The target is a MoaD/ThiS family protein from a Euryarchaeota archaeon: MGMNKLKFTLKLFASFREAFGNSSVEYEMPEGSTAGDLVEEVLTTFPSLERFRGHVVVTINKQSVSPEIKVEEGDEVSILPPVSGG

The starting binder is a nanobody, numbered sequentially along its chain: QVQLVESGGGLVQAGGSLRLSCAASGAIDNLVAMTWFRQAPGKEREFVAAVFFLRDATTYLPSVKGRFTISRDNAKNTVYLQMSSLKPEDTAVYYCGGLDKNSRPPGGLAAYWGQGTQVTVSS

All structures and binding outcomes here are computed predictions, not measurements.

## Round 1: L54D

The binder's Leu54, in CDR2, lies against the target's Glu40, Glu41 and Thr44. What does L54D do to predicted binding?

It reduces it, and no reliable pose emerges. Aspartate probably suffers from bringing negative charge up to two glutamates.

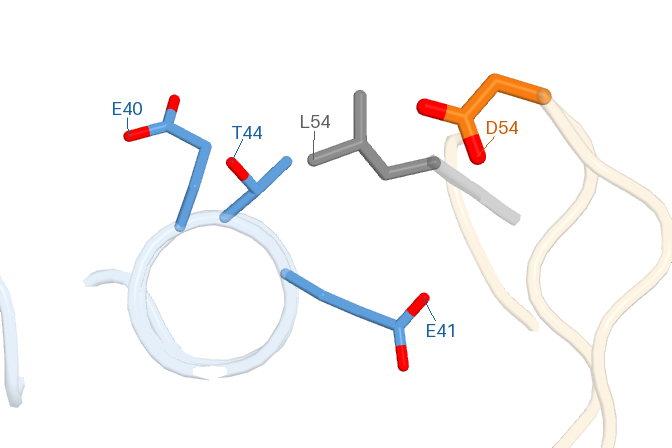
L54D beside the target's Glu40, Glu41 and Thr44, with the old side chain gray, the new one orange and target residues blue. Each close-up shows one of several predicted models, with close polar atoms joined by dashes; some don't hold up in repeat predictions, and the text doesn't count them.

## Round 2: F52W and G108V

The binder's Phe52 contacts the target's Phe20, Tyr27, Glu41, Thr45 and Phe46, while Gly108 in CDR3 grazes Ala19 and Phe20. Would F52W with G108V improve on the working design?

No, the prediction is a setback, with no dependable pose. Either larger side chain could be crowding the interface.

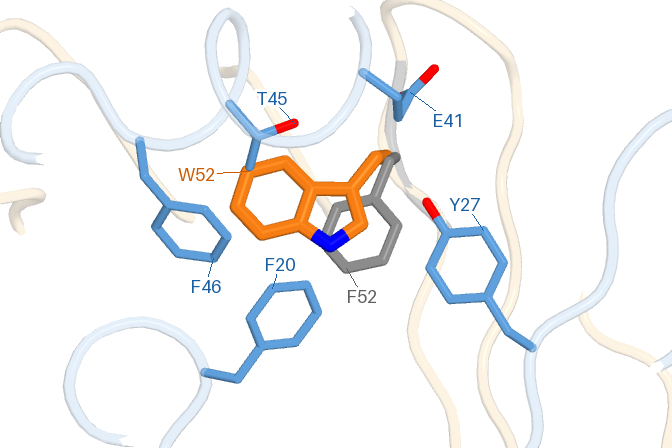
F52W overlaid on the earlier pose, near the target's Phe20, Tyr27 and Phe46.

## Round 3: D56E and K101M

The binder's Asp56 has a backbone hydrogen bond with the target's Lys5, and Lys101 only brushes Pro47. How does binding fare with D56E and K101M?

Predicted binding is impaired, and the docking is uncertain. These modest contacts don't explain why.

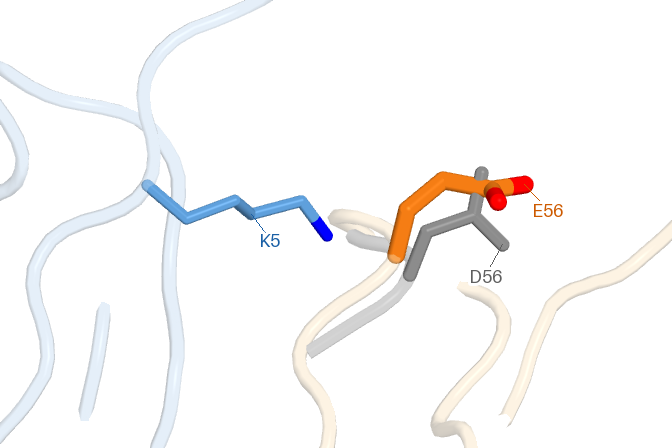
D56E beside the target's Lys5.

## Round 4: G108R

The binder's Gly108 sits at the fringe of the target's Ala19 and Phe20. Does G108R alone weaken or strengthen binding?

It is predicted to weaken it, leaving no trustworthy pose. The loop may need glycine's small size or unusual backbone angles.

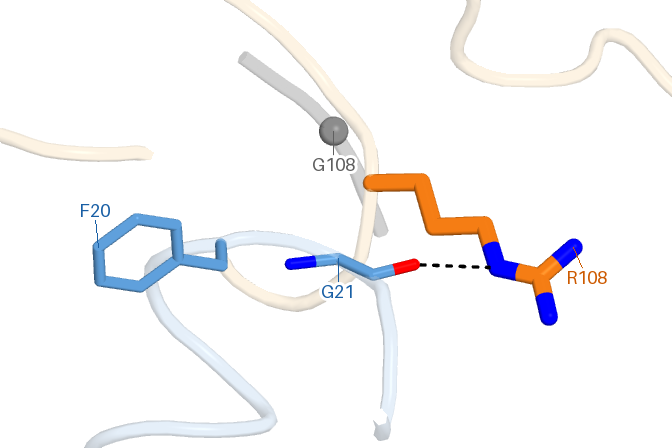
G108R near the target's Phe20 and Gly21.

## Round 5: V32T

In CDR1, the binder's Val32 rests on the target's Thr45. Is V32T likely to gain or lose affinity?

A large gain is predicted, and Thr32 joins the working design. It keeps the packing and adds a hydrogen bond to the backbone of Thr45. Threonine is shaped much like valine, so it probably supplies a hydroxyl without disturbing the fit.

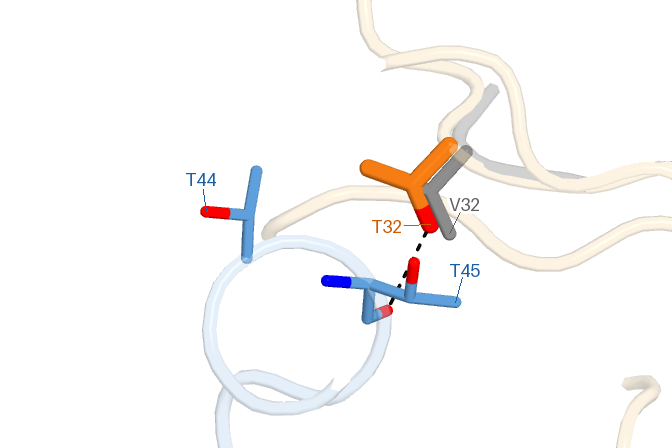
V32T beside the target's Thr44 and Thr45.

## Round 6: R55Y

The binder's Arg55 packs against the target's Asp37 and Glu41, with a salt bridge to the first and a backbone hydrogen bond to the second. What is the outcome of R55Y?

Predicted binding drops. Tyrosine keeps the packing and hydrogen bond but loses the salt bridge, and the binder's Phe47 leaves the target's Val25. The missing charge may contribute.

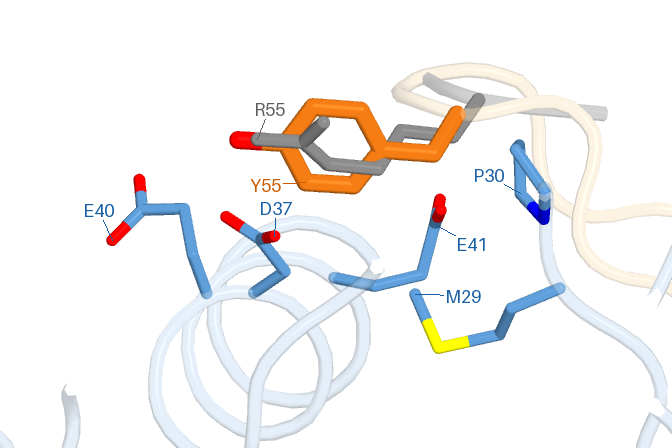
R55Y near the target's Asp37, Glu40 and Glu41.

## Round 7: D100K and G108L

The binder's Asp100 skims the target's Pro47, and Gly108 now shares a backbone hydrogen bond with Glu18. Would D100K with G108L be a step up?

No, a large setback is predicted, with no credible pose. Leucine may disrupt that close backbone approach, though the charge reversal could also be responsible.

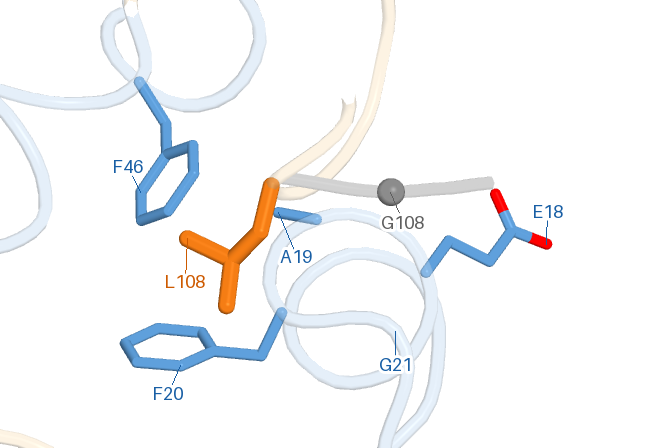
G108L near the target's Glu18, Ala19 and Phe20.

## Round 8: R55F and G108P

The binder's Arg55 pairs with the target's Asp37, and Gly108 bonds to the backbone of Glu18. How does binding respond to R55F plus G108P?

It is essentially unchanged in the prediction, so neither is kept. Phe55 gives up the salt bridge but adds packing on the target's Glu40, while Pro108 loses the hydrogen bond. Neither lost bond seems indispensable, although one mutation could be offsetting the other.

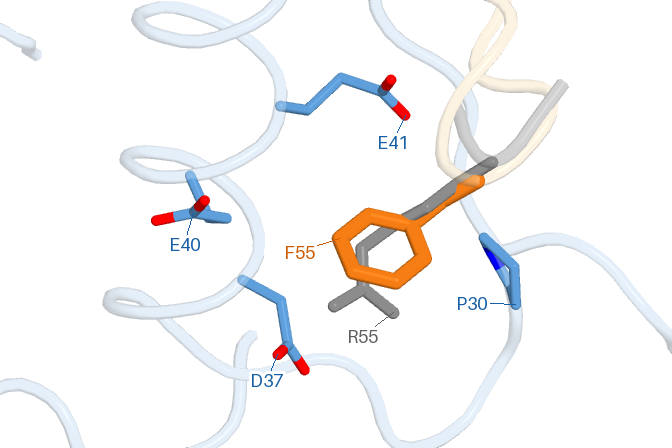
R55F near the target's Asp37, Glu40 and Glu41.

## Round 9: L54H

The binder's Leu54 covers Glu40, Glu41 and Thr44 on a target helix. Does L54H strengthen or weaken binding?

Modelled binding weakens sharply, and no convincing pose is found. With aspartate also unfavorable, this spot probably prefers leucine's nonpolar shape despite the nearby charges.

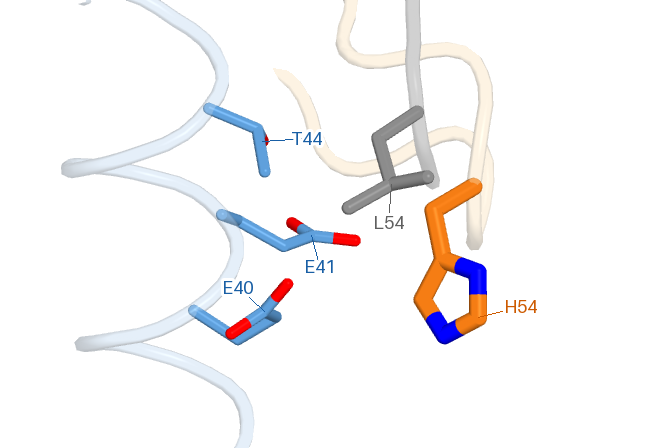
L54H beside the target's Glu40, Glu41 and Thr44.

## Round 10: R55H

The binder's Arg55 still reaches the target's Asp37 and Glu41. Is R55H likely to raise or lower affinity?

A large loss is predicted, without a reliable pose. Histidine is shorter and mostly neutral, but phenylalanine was tolerated alongside G108P, so charge alone is an incomplete explanation.

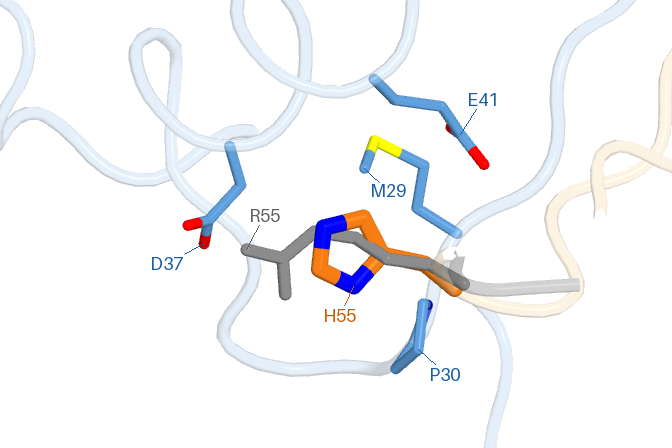
R55H near the target's Asp37 and Glu41.

## Round 11: F52L and T58V

The binder's Phe52 sits among the target's Phe20, Tyr27, Glu41, Thr45 and Phe46. Nearby Thr58 hydrogen-bonds to Glu28 through both backbone and side chain. What comes of F52L with T58V?

Predicted binding improves greatly, and both enter the working design. Leu52 touches only the target's Tyr27, Glu41 and Thr45, while Val58 keeps the backbone bond and packs against Glu28. The binder's Arg55, Pro62 and Arg104 gain contacts with the target's Ser33, Ser24 and Pro47, respectively. The nanobody may be seating better overall, but neither mutation can take sole credit.

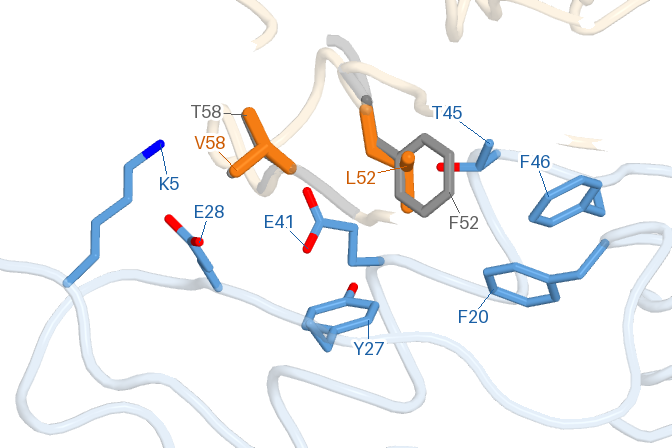
F52L and T58V near the target's Tyr27, Glu28, Glu41 and Thr45.

## Round 12: A57S

The binder's Ala57 leans on the target's Tyr27. Would A57S make a better working design?

Yes, an improvement is predicted, and it is carried forward. Ser57 touches the target's Tyr27 and Met29 and hydrogen-bonds to Glu41. The binder's Arg55 picks up Pro30, though Leu52 slips off Thr45. A hydroxyl for the glutamate, with little extra bulk, is the likely benefit.

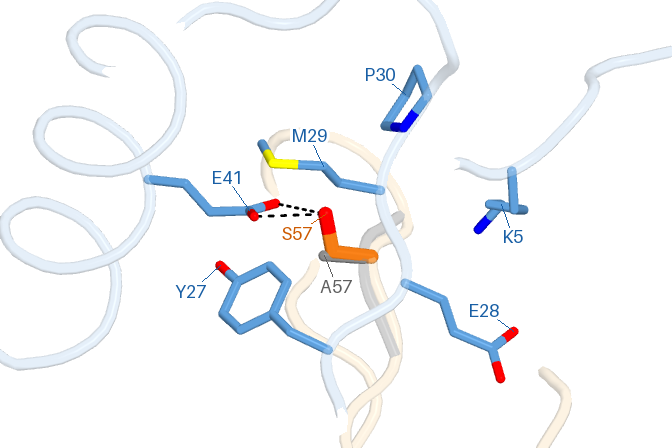
A57S among the target's Tyr27, Met29 and Glu41.

## Round 13: L99Y and S103A

In CDR3, the binder's Leu99 meets the target's Phe46, and Ser103 hardly reaches Pro47. How do L99Y and S103A affect binding?

Predicted binding holds steady, and neither is adopted. Tyr99 stays on Phe46 and hydrogen-bonds to the backbone of the target's Ala19, while Ala103 remains peripheral. It is unclear why the added contact brings no gain.

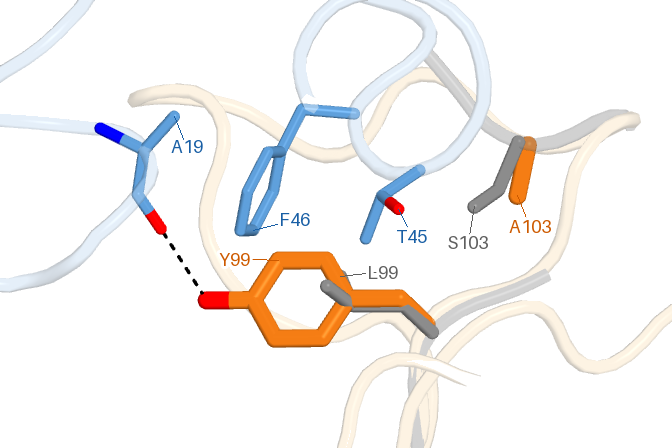
L99Y and S103A, with the target's Ala19, Thr45 and Phe46.

## Round 14: A33Y

The binder's Ala33 makes glancing contact with the target's Thr45. Does A33Y weaken or strengthen binding?

Neither, in the prediction, so alanine stays. Tyr33 packs against the target's Thr45 and Phe46. There seems to be room for a ring but little reward for filling it.

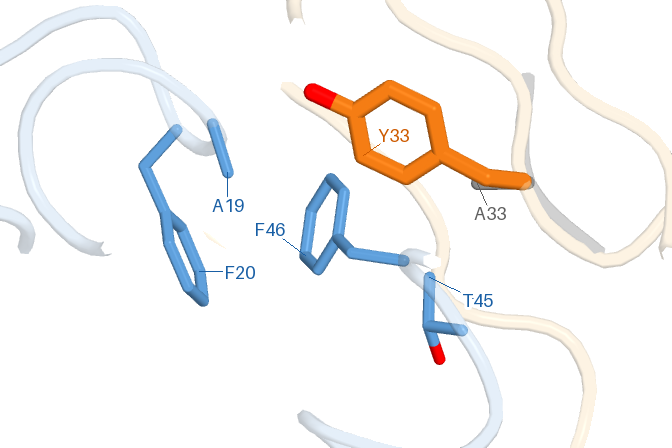
A33Y near the target's Thr45 and Phe46.

## Round 15: S57H

The binder's Ser57 nestles against the target's Tyr27 and Met29 and bonds to Glu41. Is S57H likely to gain or lose affinity?

It is expected to lose a great deal. His57 keeps the hydrogen bond and touches more of the target, but the binder's Arg55 loses its packing on Pro30, Asp37 and Glu41. The ring probably crowds out its neighbor.

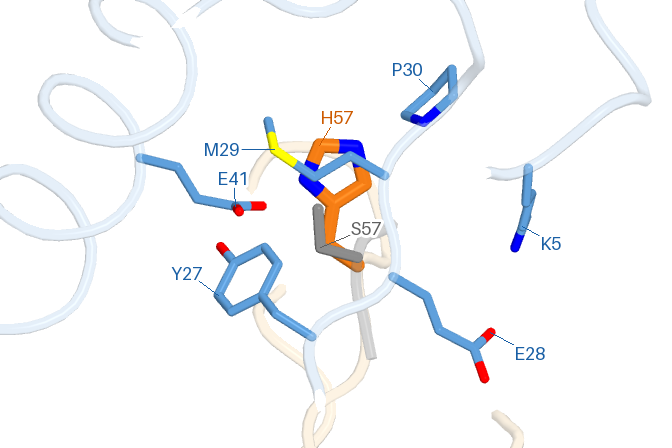
S57H among the target's Tyr27, Met29, Pro30 and Glu41.

## Round 16: L52G and L109T

The binder's Leu52 contacts the target's Tyr27 and Glu41, while Leu109 skirts Glu18 through Gly21. What is the effect of L52G with L109T?

Predicted binding falls steeply. Gly52 scarcely reaches the target, Thr109 has no consistent contact, and the binder's Thr32 loses its hold on Thr45. Stripping away nonpolar bulk probably shifts the pose, though the two effects can't be separated.

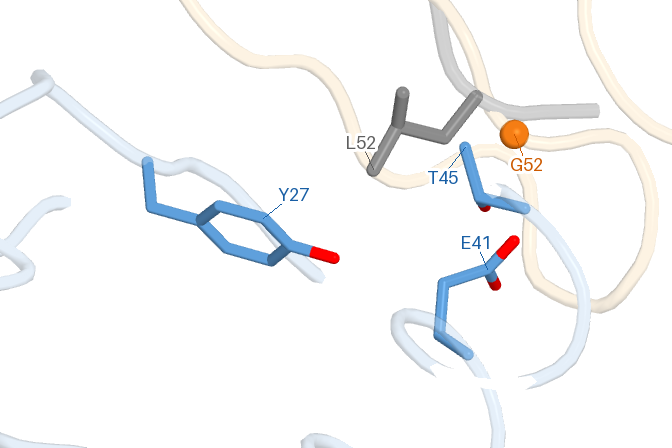
L52G near the target's Tyr27, Glu41 and Thr45.

## Round 17: R104I

The binder's Arg104 lies along the target's Pro47 and Ser48. Would R104I improve the working design?

No, the predicted change is lateral, and arginine stays. Isoleucine touches the same two residues, suggesting that packing matters more here than charge.

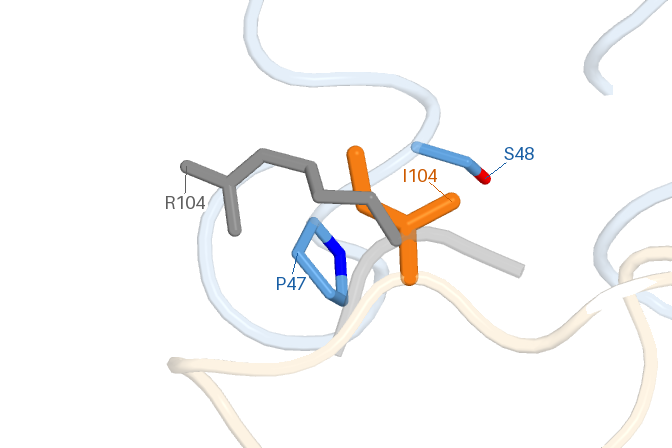
R104I beside the target's Pro47 and Ser48.

## Round 18: R55N

The binder's Arg55 now spans the target's Pro30, Asp37 and Glu41, with its salt bridge intact. How does binding fare with R55N?

It is badly impaired in the prediction, with no settled pose. Asparagine may be too small to replace the packing, and it has no charge to offer.

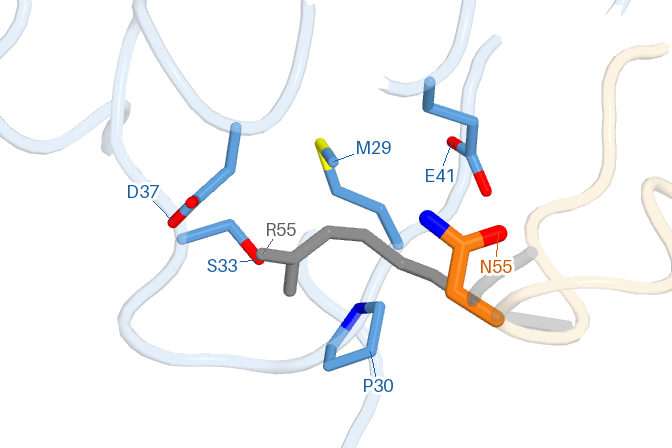
R55N overlaid on the earlier pose, near the target's Pro30, Asp37 and Glu41.

## Round 19: R55H

The binder's Arg55 makes those same contacts, in a design that has gained Leu52, Ser57 and Val58 since round 10. Does R55H weaken or strengthen binding here?

Neither: predicted binding is steady, and arginine is retained. His55 loses the target's Asp37 but keeps Pro30 and the packing and backbone bond with Glu41. The intervening mutations may have made the interface more forgiving.

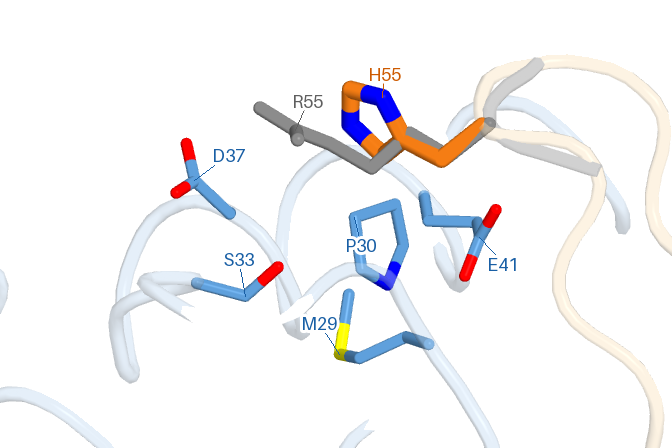
R55H near the target's Pro30, Asp37 and Glu41.

## What this target wants

The best design carries V32T, F52L, A57S and T58V, and is predicted to bind far better than the start, in a well-defined pose: QVQLVESGGGLVQAGGSLRLSCAASGAIDNLTAMTWFRQAPGKEREFVAAVLFLRDSVTYLPSVKGRFTISRDNAKNTVYLQMSSLKPEDTAVYYCGGLDKNSRPPGGLAAYWGQGTQVTVSS

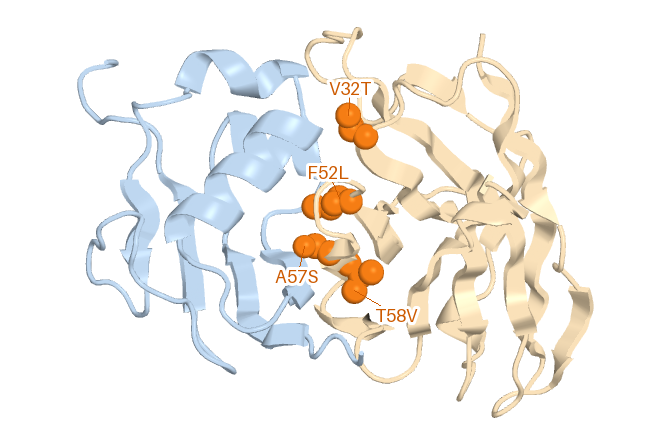
The final complex, with the target pale blue, the binder pale orange and mutated side chains as orange spheres.

The predictions favor an interface built around CDR2. The backbones of the binder's Val58 and Tyr60 pair with the target's strand at Glu28 and Glu26, supported by a salt bridge from the binder's Lys65 to Glu26. Small hydroxyl side chains suit binder positions 32 and 57, bonding to the target's Thr45 backbone and Glu41. Medium nonpolar residues suit 52, 54 and 58, although Leu52 and Val58 were only introduced together. At 55, arginine facing the target's Asp37 is the most dependable choice, with rings tolerated only in some settings.

The predictions disfavor aspartate or histidine at binder position 54, asparagine at 55 and histidine at 57. Tryptophan or glycine at 52 also looks risky, though each came with a second mutation. Glycine is safest at 108, where only proline, paired with R55F, was tolerated. Larger rings at 33 and 99 add contacts without a predicted gain.